Design review of a minibinder against a TusA family sulfurtransferase

The target was a sulfurtransferase TusA family protein from Burkholderiaceae.

Target sequence: MEPNARFDAEWDAGDLGCGELLLKLRVKLRAMPGRIIRLIARDRGAIEDIPSYCRITGHRLLMADPEQGIFFIQARD

Starting binder sequence: QSLDDYSEEEKRRIIDAGFRRALEYLRRNGYLRLVERVRRIREYAERTGQLEEALELVLEMVEFLKNQ

A model of the two together, with the target as the first chain:
């Protein structure tokens, strides 16, 4: 997937820690089944949690750039 | 019996019991990183009034692990 690929929504989570980020992300993804969010995150703990969160919840992690804190996630149906 | 049918006190007790059971399962099965993560999620959710949503997420995590 290209770094500038299409997305349906964008969310800059800023410095949100892993707990807050994951709860808000869950709410957003439940509202957009099948669609793609471009997530921007700066907190290191939160960045480390995103791939596991996607795997556990069934969302598709299309691209991960942990150094830039950018993730493309397709919400499950 | 949804949580909306209970008083706020009863709702909190039910939620706390749910977290306690989830954390016990995680500890007993050696998921110590997840224990720490669940504690952080719970702390945030308490401050923001989102404990029901946090419990739902945590229960989803436990269900996933049980079905591995």
């Amino acid at each position: 997937m290209e770094p500038n690929a299409r997305f349906d929504a964008e969310w800059d989570a800023g410095d949100l820690g892993c707990g807050e980020l994951l709860l808000k992300l869950r709410v957003k993804l439940r509202a957009m089944p099948g669609r793609i969010i471009r997530l921007i995150a700066r907190d290191r703990g939160a960045i480390e949690d995103i791939p596991s969160y996607c795997r556990i919840t069934g969302h598709r992690l299309l691209m991960a750039d942990p150094e830039q804190g950018i993730f493309f996630i397709q919400a499950r149906d | 019996q949804s949580l909306d049918d209970y008083s706020e006190e009863e709702k909190r007790r039910i939620i706390d019991a749910g977290f306690r059971r989830a954390l016990e399962y995680l500890r007993r099965n050696g998921y110590l990183r997840l224990v720490e993560r669940v504690r952080r999620i719970r702390e945030y959710a308490e401050r923001t009034g989102q404990l029901e949503e946090a419990l739902e997420l945590v229960l989803e995590m436990v269900e996933f692990l049980k079905n591995q």

All structures and binding effects described here came from computation, and none was measured.

Trial 1 made the replacement E56Y in helix 3 of the starting binder, which had no reliably modelled position on the target and so no contacts to assign to its Glu56. The predicted effect was negative. The variant could not be placed reliably either, leaving the result unexplained, and the starting design remained the template.

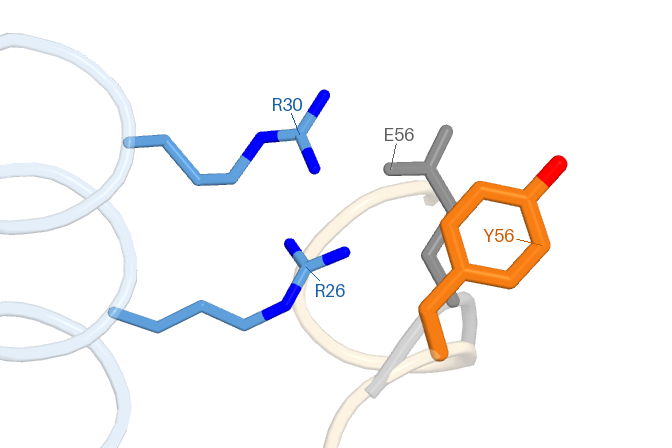
E56Y is shown with target Arg26 and Arg30, with the old side chain in gray, the new one in orange and target residues in blue. Throughout, dashed lines are the polar contacts of just the one model drawn; some don't hold up in repeat predictions, and the text doesn't count them.

Trial 2 introduced F64G late in helix 3, where the partners of the binder's Phe64 were likewise unknown. This design scored far above the template and took its place. The binder now had a defined position, with its Gly64 just grazing target Ile56. The bulky phenyl ring may have kept this end of the helix from settling against the target.

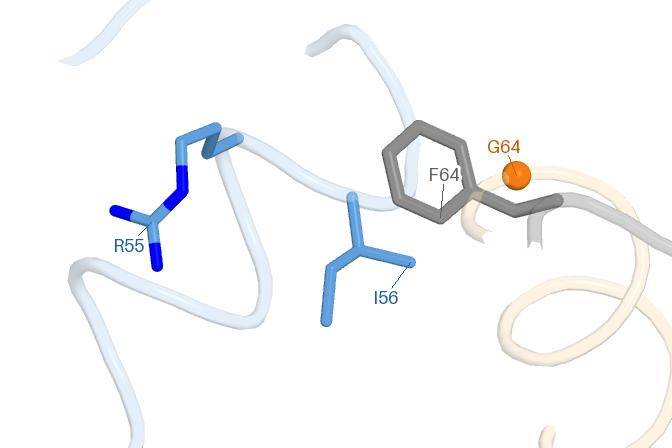
F64G is shown with target Arg55 and Ile56.

Trial 3 tested L65F at the next binder position, where leucine rested against target Ile56. The replacement was predicted to destabilize the complex greatly and was dropped. The binding position became uncertain again, suggesting that a rigid aromatic ring did not fit the space that leucine occupied.

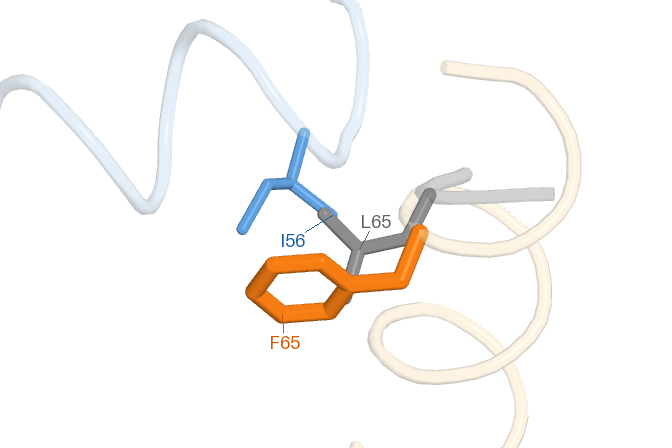
L65F is shown with target Ile56.

Trial 4 made E53L in helix 3, where the glutamate only brushed target Leu23 and Arg26. The variant was expected to be a stronger binder and became the template. The new leucine packed against target Val27, probably suiting this nonpolar patch better than a charged group had. Meanwhile, binder Glu60 gained packing with target Thr57, while losing its packing with target Arg26 and its salt bridge to Arg30.

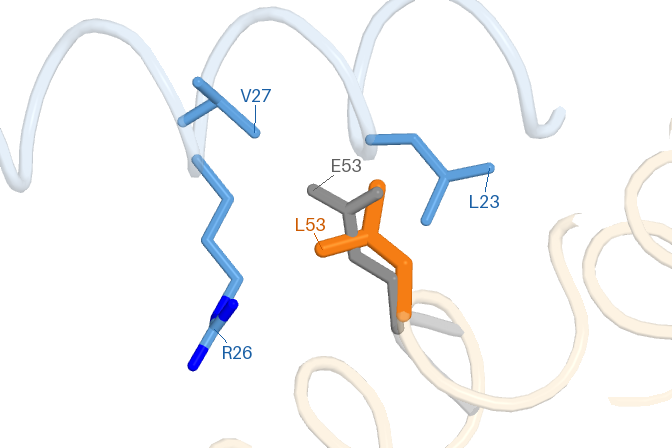
E53L is shown with target Leu23, Arg26 and Val27.

Trial 5, L57V, shortened a helix 3 side chain that lay against target Leu22, Leu23 and Arg26. It was predicted to be harmless, with no clear gain, and the template stayed as it was. Valine still reached target Leu23 and Arg26, but not Leu22. Binder Arg37 and Ala54 picked up target Cys18 and Leu23, respectively, and binder Glu60 traded target Thr57 for a salt bridge to Arg30. These adjustments may have offset the shorter reach.

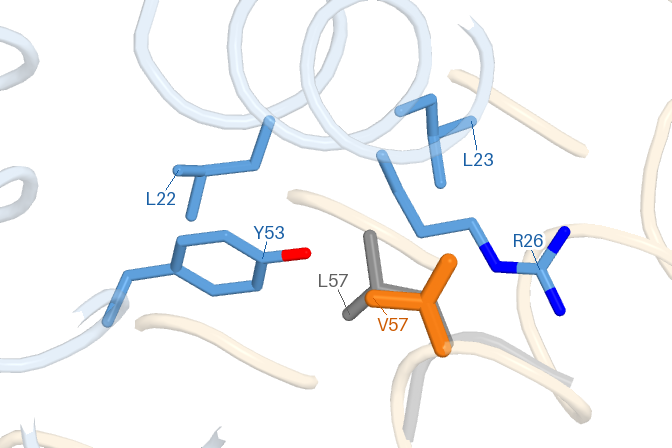
L57V is shown with target Leu22, Leu23, Arg26 and Tyr53.

Trial 6 combined Q50E/L57A/M61L in helix 3. Binder Gln50 had no persistent partner, Leu57 touched target Leu22, Leu23 and Arg26, and Met61 touched target Tyr53 and Ile56. The combination scored below the template. Binder Leu61 kept the methionine's partners, whereas Ala57 held only target Arg26. Binder Arg37 gained target Cys18, but binder Leu34 left target Ile56 and binder Glu56 lost its salt bridge to target Arg26. Reduced nonpolar packing was a plausible cause, though no single replacement could be blamed.

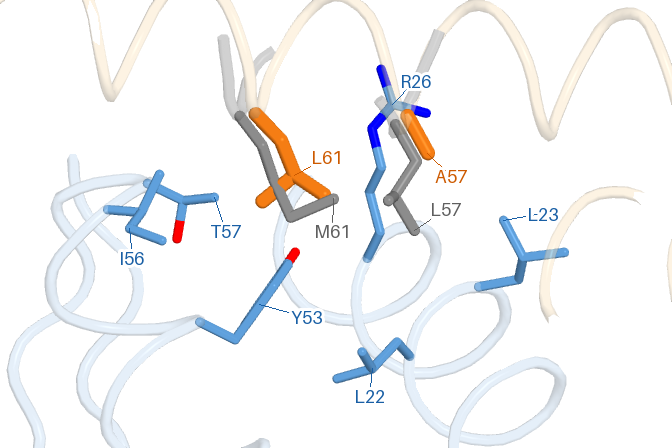
L57A/M61L is shown with target Leu22, Leu23, Arg26, Tyr53 and Ile56.

Trial 7 made Y44N/L65V/Q68W. In the binder's helix 2, Tyr44 hydrogen-bonded to target Glu20 and packed against Glu20 and Leu23. Binder Leu65 leaned on target Ile56, and the terminal Gln68 skimmed target Arg55 and Ile56. The predicted effect was strongly negative. Binder Val65 retained target Ile56 and Trp68 settled against target Arg55 and Ile56, but Asn44 hardly reached target Gly19 and Glu20. Losing the tyrosine's interactions may have dominated, although this trial did not isolate it.

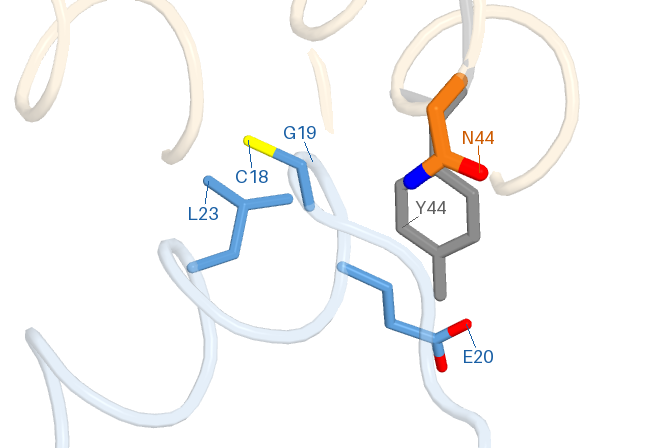
Y44N is shown with target Cys18, Gly19, Glu20 and Leu23.

Trial 8 tested E60D in helix 3, where the glutamate formed a salt bridge with target Arg26 and touched Thr57. The variant scored about level with the template and was not adopted. Aspartate preserved the salt bridge without the packing on target Thr57, and binder Leu34 lost contact with target Ile56. The negative charge seemed to matter more than side-chain length.

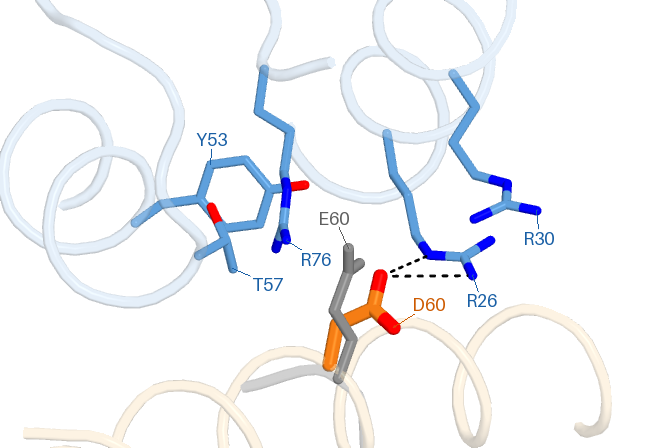
E60D is shown with target Arg26, Arg30, Tyr53 and Thr57.

Trial 9, Y44K, replaced only the binder tyrosine that lay on target Glu20 and Leu23 and hydrogen-bonded to the former. This design was expected to be a much weaker binder. Lysine made only glancing contact with target Gly17 and Glu20, while binder Glu60 gained a salt bridge to target Arg30. A flexible, positive side chain apparently could not substitute for the ring and hydroxyl, even beside an acidic residue.

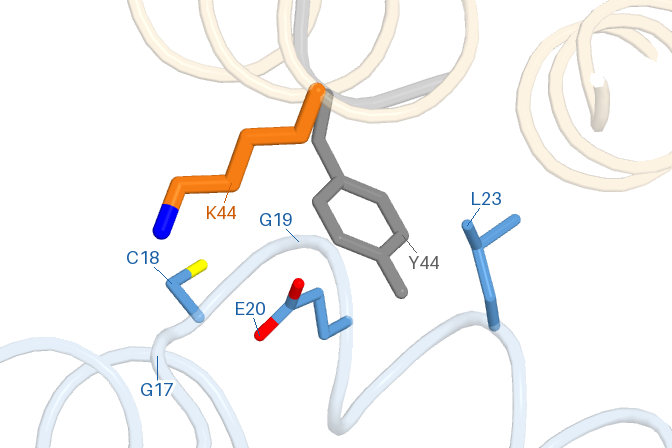
Y44K is shown with target Gly17, Gly19, Glu20 and Leu23.

Trial 10 brought together E56Y/L57V/E60D. Binder Glu56 and Glu60 each formed a salt bridge with target Arg26, and the latter also touched target Thr57. Binder Leu57 contacted target Leu22, Leu23 and Arg26. The set was predicted to stabilize the complex, and all three replacements entered the template. Target Arg26 now had binder Tyr56 and Val57 packed against it and Asp60 as its charge partner. Binder Val57 also held target Leu23, Gln50 newly reached that leucine, and Tyr44 gained target Gly19.

Surrounding the arginine with both packing and an opposite charge may have suited it, but the credit belonged to the combination. L57V and E60D had each been neutral alone, and E56Y had been predicted to be harmful in the starting design.

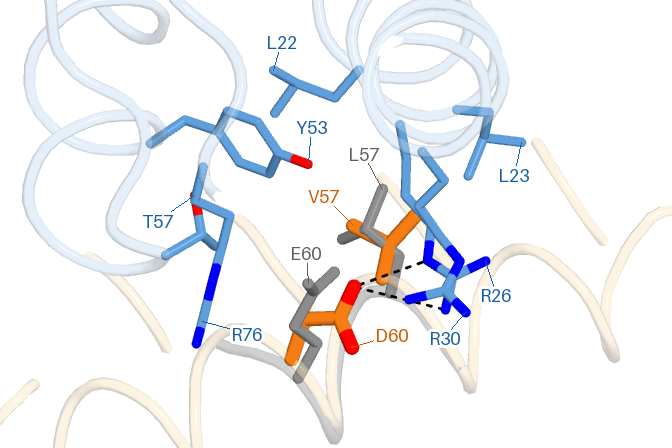
L57V/E60D is shown with target Leu22, Leu23, Arg26, Arg30 and Thr57.

Trial 11 made Q50E near the start of helix 3, where the glutamine now lay against target Leu23. The replacement was predicted to be harmful. Glutamate kept the same contact, so lost packing did not explain the result. A charge may have been costly beside a nonpolar leucine, where it would be less accessible to water.

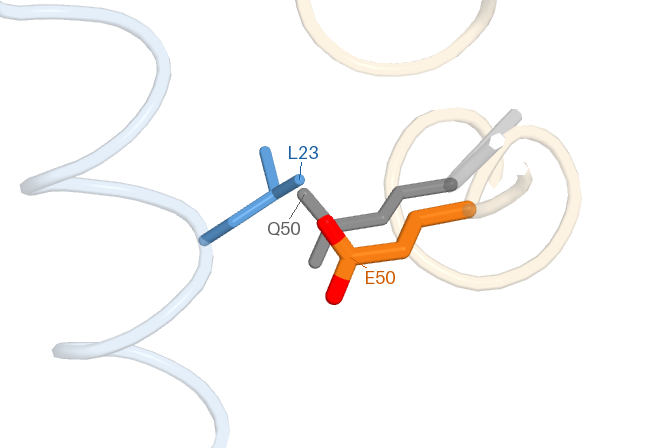
Q50E is shown with target Leu23.

Trial 12, A45G, removed a methyl group in helix 2 that lightly touched target Leu23. The design scored below the template. Glycine had no lasting contact with the target, although binder Ala54 now packed against target Leu23. Glycine's flexibility may have loosened the helix, a cost that relief of crowding had perhaps outweighed at binder position 64.

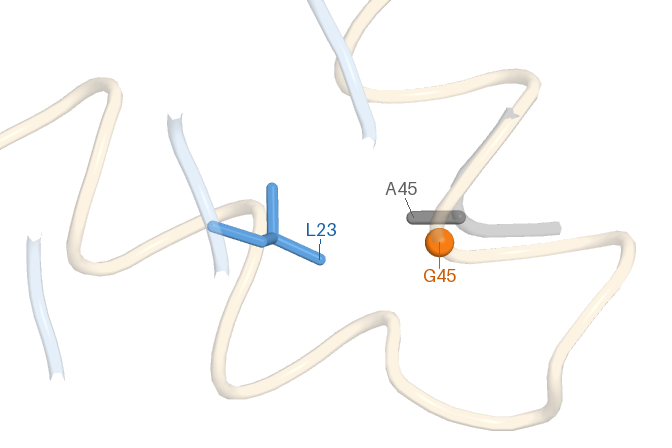
A45G is shown with target Leu23.

Trial 13 tested Y44W, with the binder's tyrosine now covering target Gly19, Glu20 and Leu23 and still hydrogen-bonding to Glu20. The replacement was predicted to be very harmful. Tryptophan packed against the same residues but made no hydrogen bond. Together with the lysine result, this suggested that the tyrosine hydroxyl was important, although a poor fit of the larger ring could also have contributed.

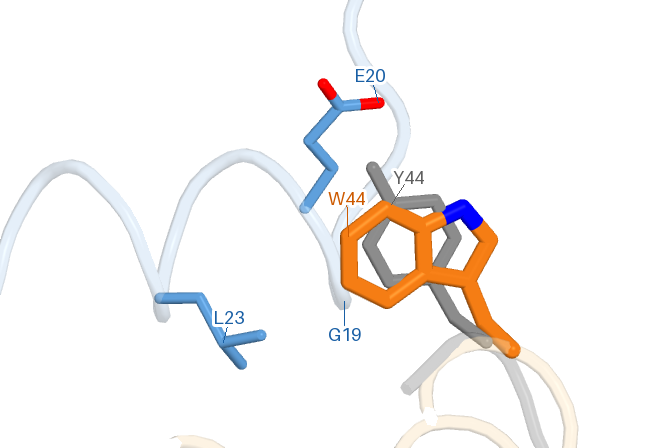
Y44W is shown with target Gly19, Glu20 and Leu23.

Trial 14 combined S2N/Q50E/L59M. Neither Ser2 in the binder's opening loop nor Leu59 in helix 3 consistently touched the target, while Gln50 met target Leu23. The variant was expected to be a weaker binder. Its contacts were unchanged. Q50E was the likeliest cause, since it had a negative predicted effect on its own in the same template.

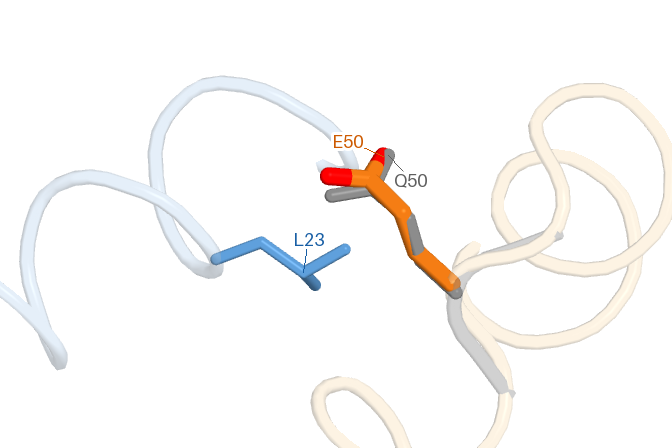
Q50E is shown beside target Leu23.

Trial 15 introduced I41V/V57A/M61P. Binder Ile41 in helix 2 grazed target Gly19, Leu22 and Leu23, Val57 packed against target Leu23 and Arg26, and Met61 lay on target Tyr53 and Ile56. The set was predicted to destabilize the complex severely. No dependable binding arrangement emerged. Proline lacks the backbone hydrogen needed for helical hydrogen bonding and may have distorted helix 3, while the other replacements removed nonpolar bulk, but their effects could not be separated.

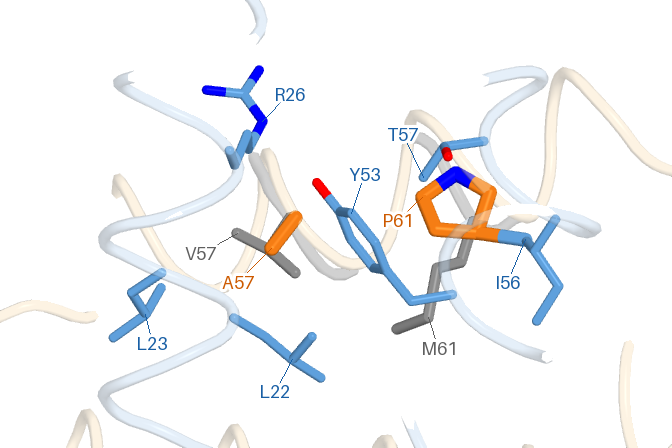
V57A/M61P is shown with target Leu23, Arg26, Tyr53 and Ile56.

Trial 16 made N67Q at the end of helix 3, where the asparagine had no regular contact with the target. The predicted effect was neutral, and the template was retained. Glutamine found no partner either, as might be expected for a conservative change outside the interface.

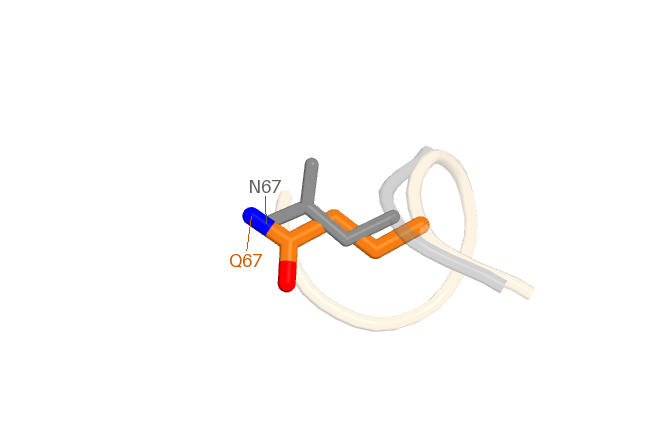
N67Q is shown with no target residue near enough to be drawn.

Trial 17 tested A45L/A54V/Y56H. Both binder alanines lightly touched target Leu23, from helices 2 and 3, and binder Tyr56 rested on target Arg26. This variant scored far below the template. It could not be positioned reliably, so its contacts offered no explanation. The larger side chains may have crowded target Leu23, or histidine may have been a poorer partner for the arginine.

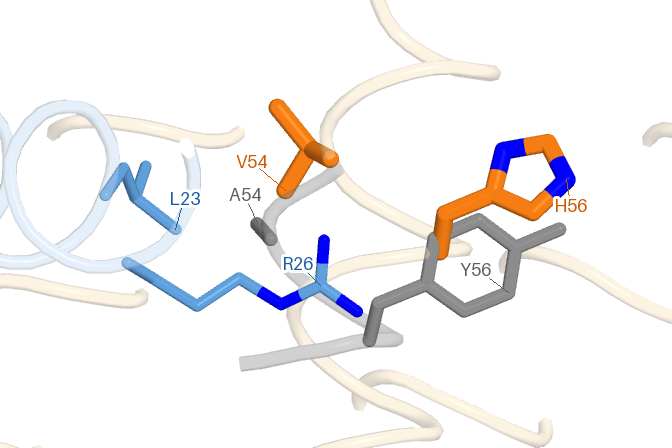
A54V/Y56H is shown with target Leu23 and Arg26.

Trial 18 made Y25W/V57A/D60E. Binder Tyr25 in helix 1 had no persistent target contact, Val57 touched target Leu23 and Arg26, and Asp60 formed a salt bridge with that arginine. The design was expected to be a far weaker binder. Its placement on the target was uncertain. Because glutamate and aspartate had earlier been interchangeable at binder position 60, lost packing at 57 or a fold disturbed by tryptophan seemed more likely causes, though neither was tested alone.

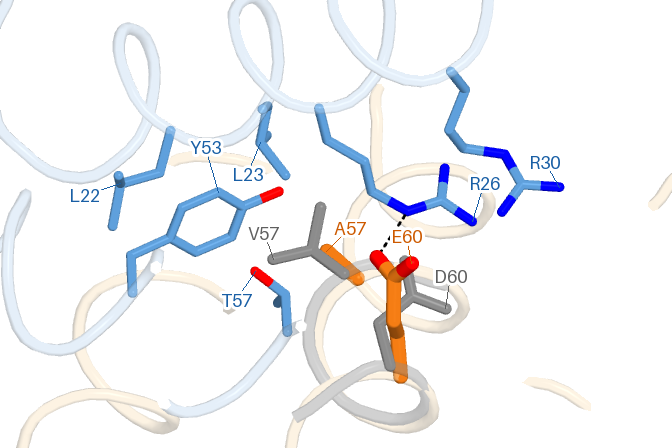
V57A/D60E is shown with target Leu23, Arg26, Arg30 and Thr57.

Trial 19, L53H, changed the helix 3 leucine that packed against target Leu23 and Val27. The predicted effect was large and negative. The binder no longer had a well-defined position on the target. Like the earlier glutamate, polar histidine was probably a poor match for this hydrophobic patch.

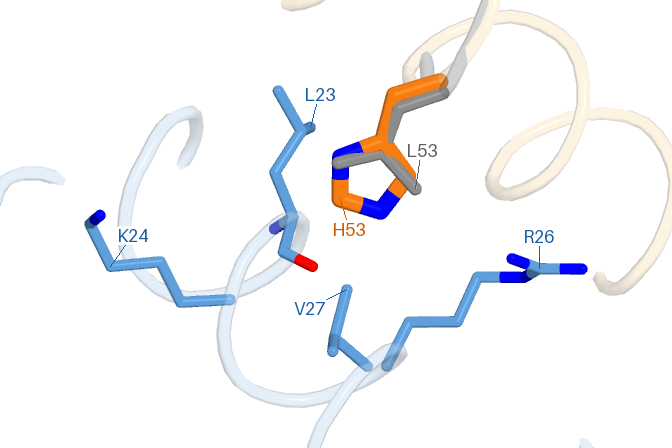
L53H is shown with target Leu23, Lys24, Arg26 and Val27.

The best design overall was the template from trial 10, which carried E53L/E56Y/L57V/E60D/F64G. It had a confidently modelled interface and was expected to be a much stronger binder than the starting design.

Final binder sequence: QSLDDYSEEEKRRIIDAGFRRALEYLRRNGYLRLVERVRRIREYAERTGQLELALYVVLDMVEGLKNQ

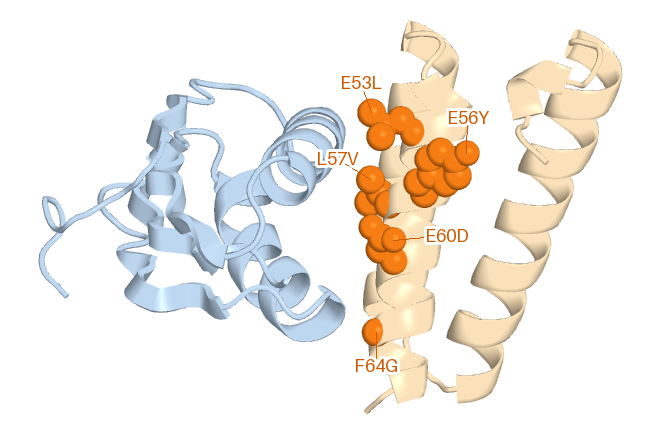
The final complex is shown with the target in pale blue, the binder in pale orange and the side chains that differ from the start as orange spheres.

Against this target, the predictions favored covering Leu23 and Val27 with nonpolar side chains. Leucine suited binder position 53, and position 57 accepted valine or leucine. Uncharged Gln50 and small Ala45 in the binder bordered the same patch. Binder position 44 favored tyrosine, which combined packing on target Gly19, Glu20 and Leu23 with a hydrogen bond to Glu20. Target Arg26 was best served by an acidic residue at binder position 60 together with packing from binder Tyr56 and Val57, an arrangement supported only as a set.

On the adjoining surface, the favored design placed binder Met61 against target Tyr53 and Ile56, and binder Leu34 and Leu65 against that same isoleucine, with glycine leaving room at binder position 64. Binder Arg37 formed a salt bridge with target Asp49 and a hydrogen bond with Ser52. Binder positions 34 and 37 were never varied, so their roles rested on modelled contacts alone.

The predictions disfavored phenylalanine at binder position 64 or 65, lysine or tryptophan at 44, glutamate or histidine at 53, glutamate at 50 and glycine at 45. Asparagine at 44, alanine at 57, proline at 61 and larger side chains at 45 and 54 also warranted caution, though they appeared only in combinations.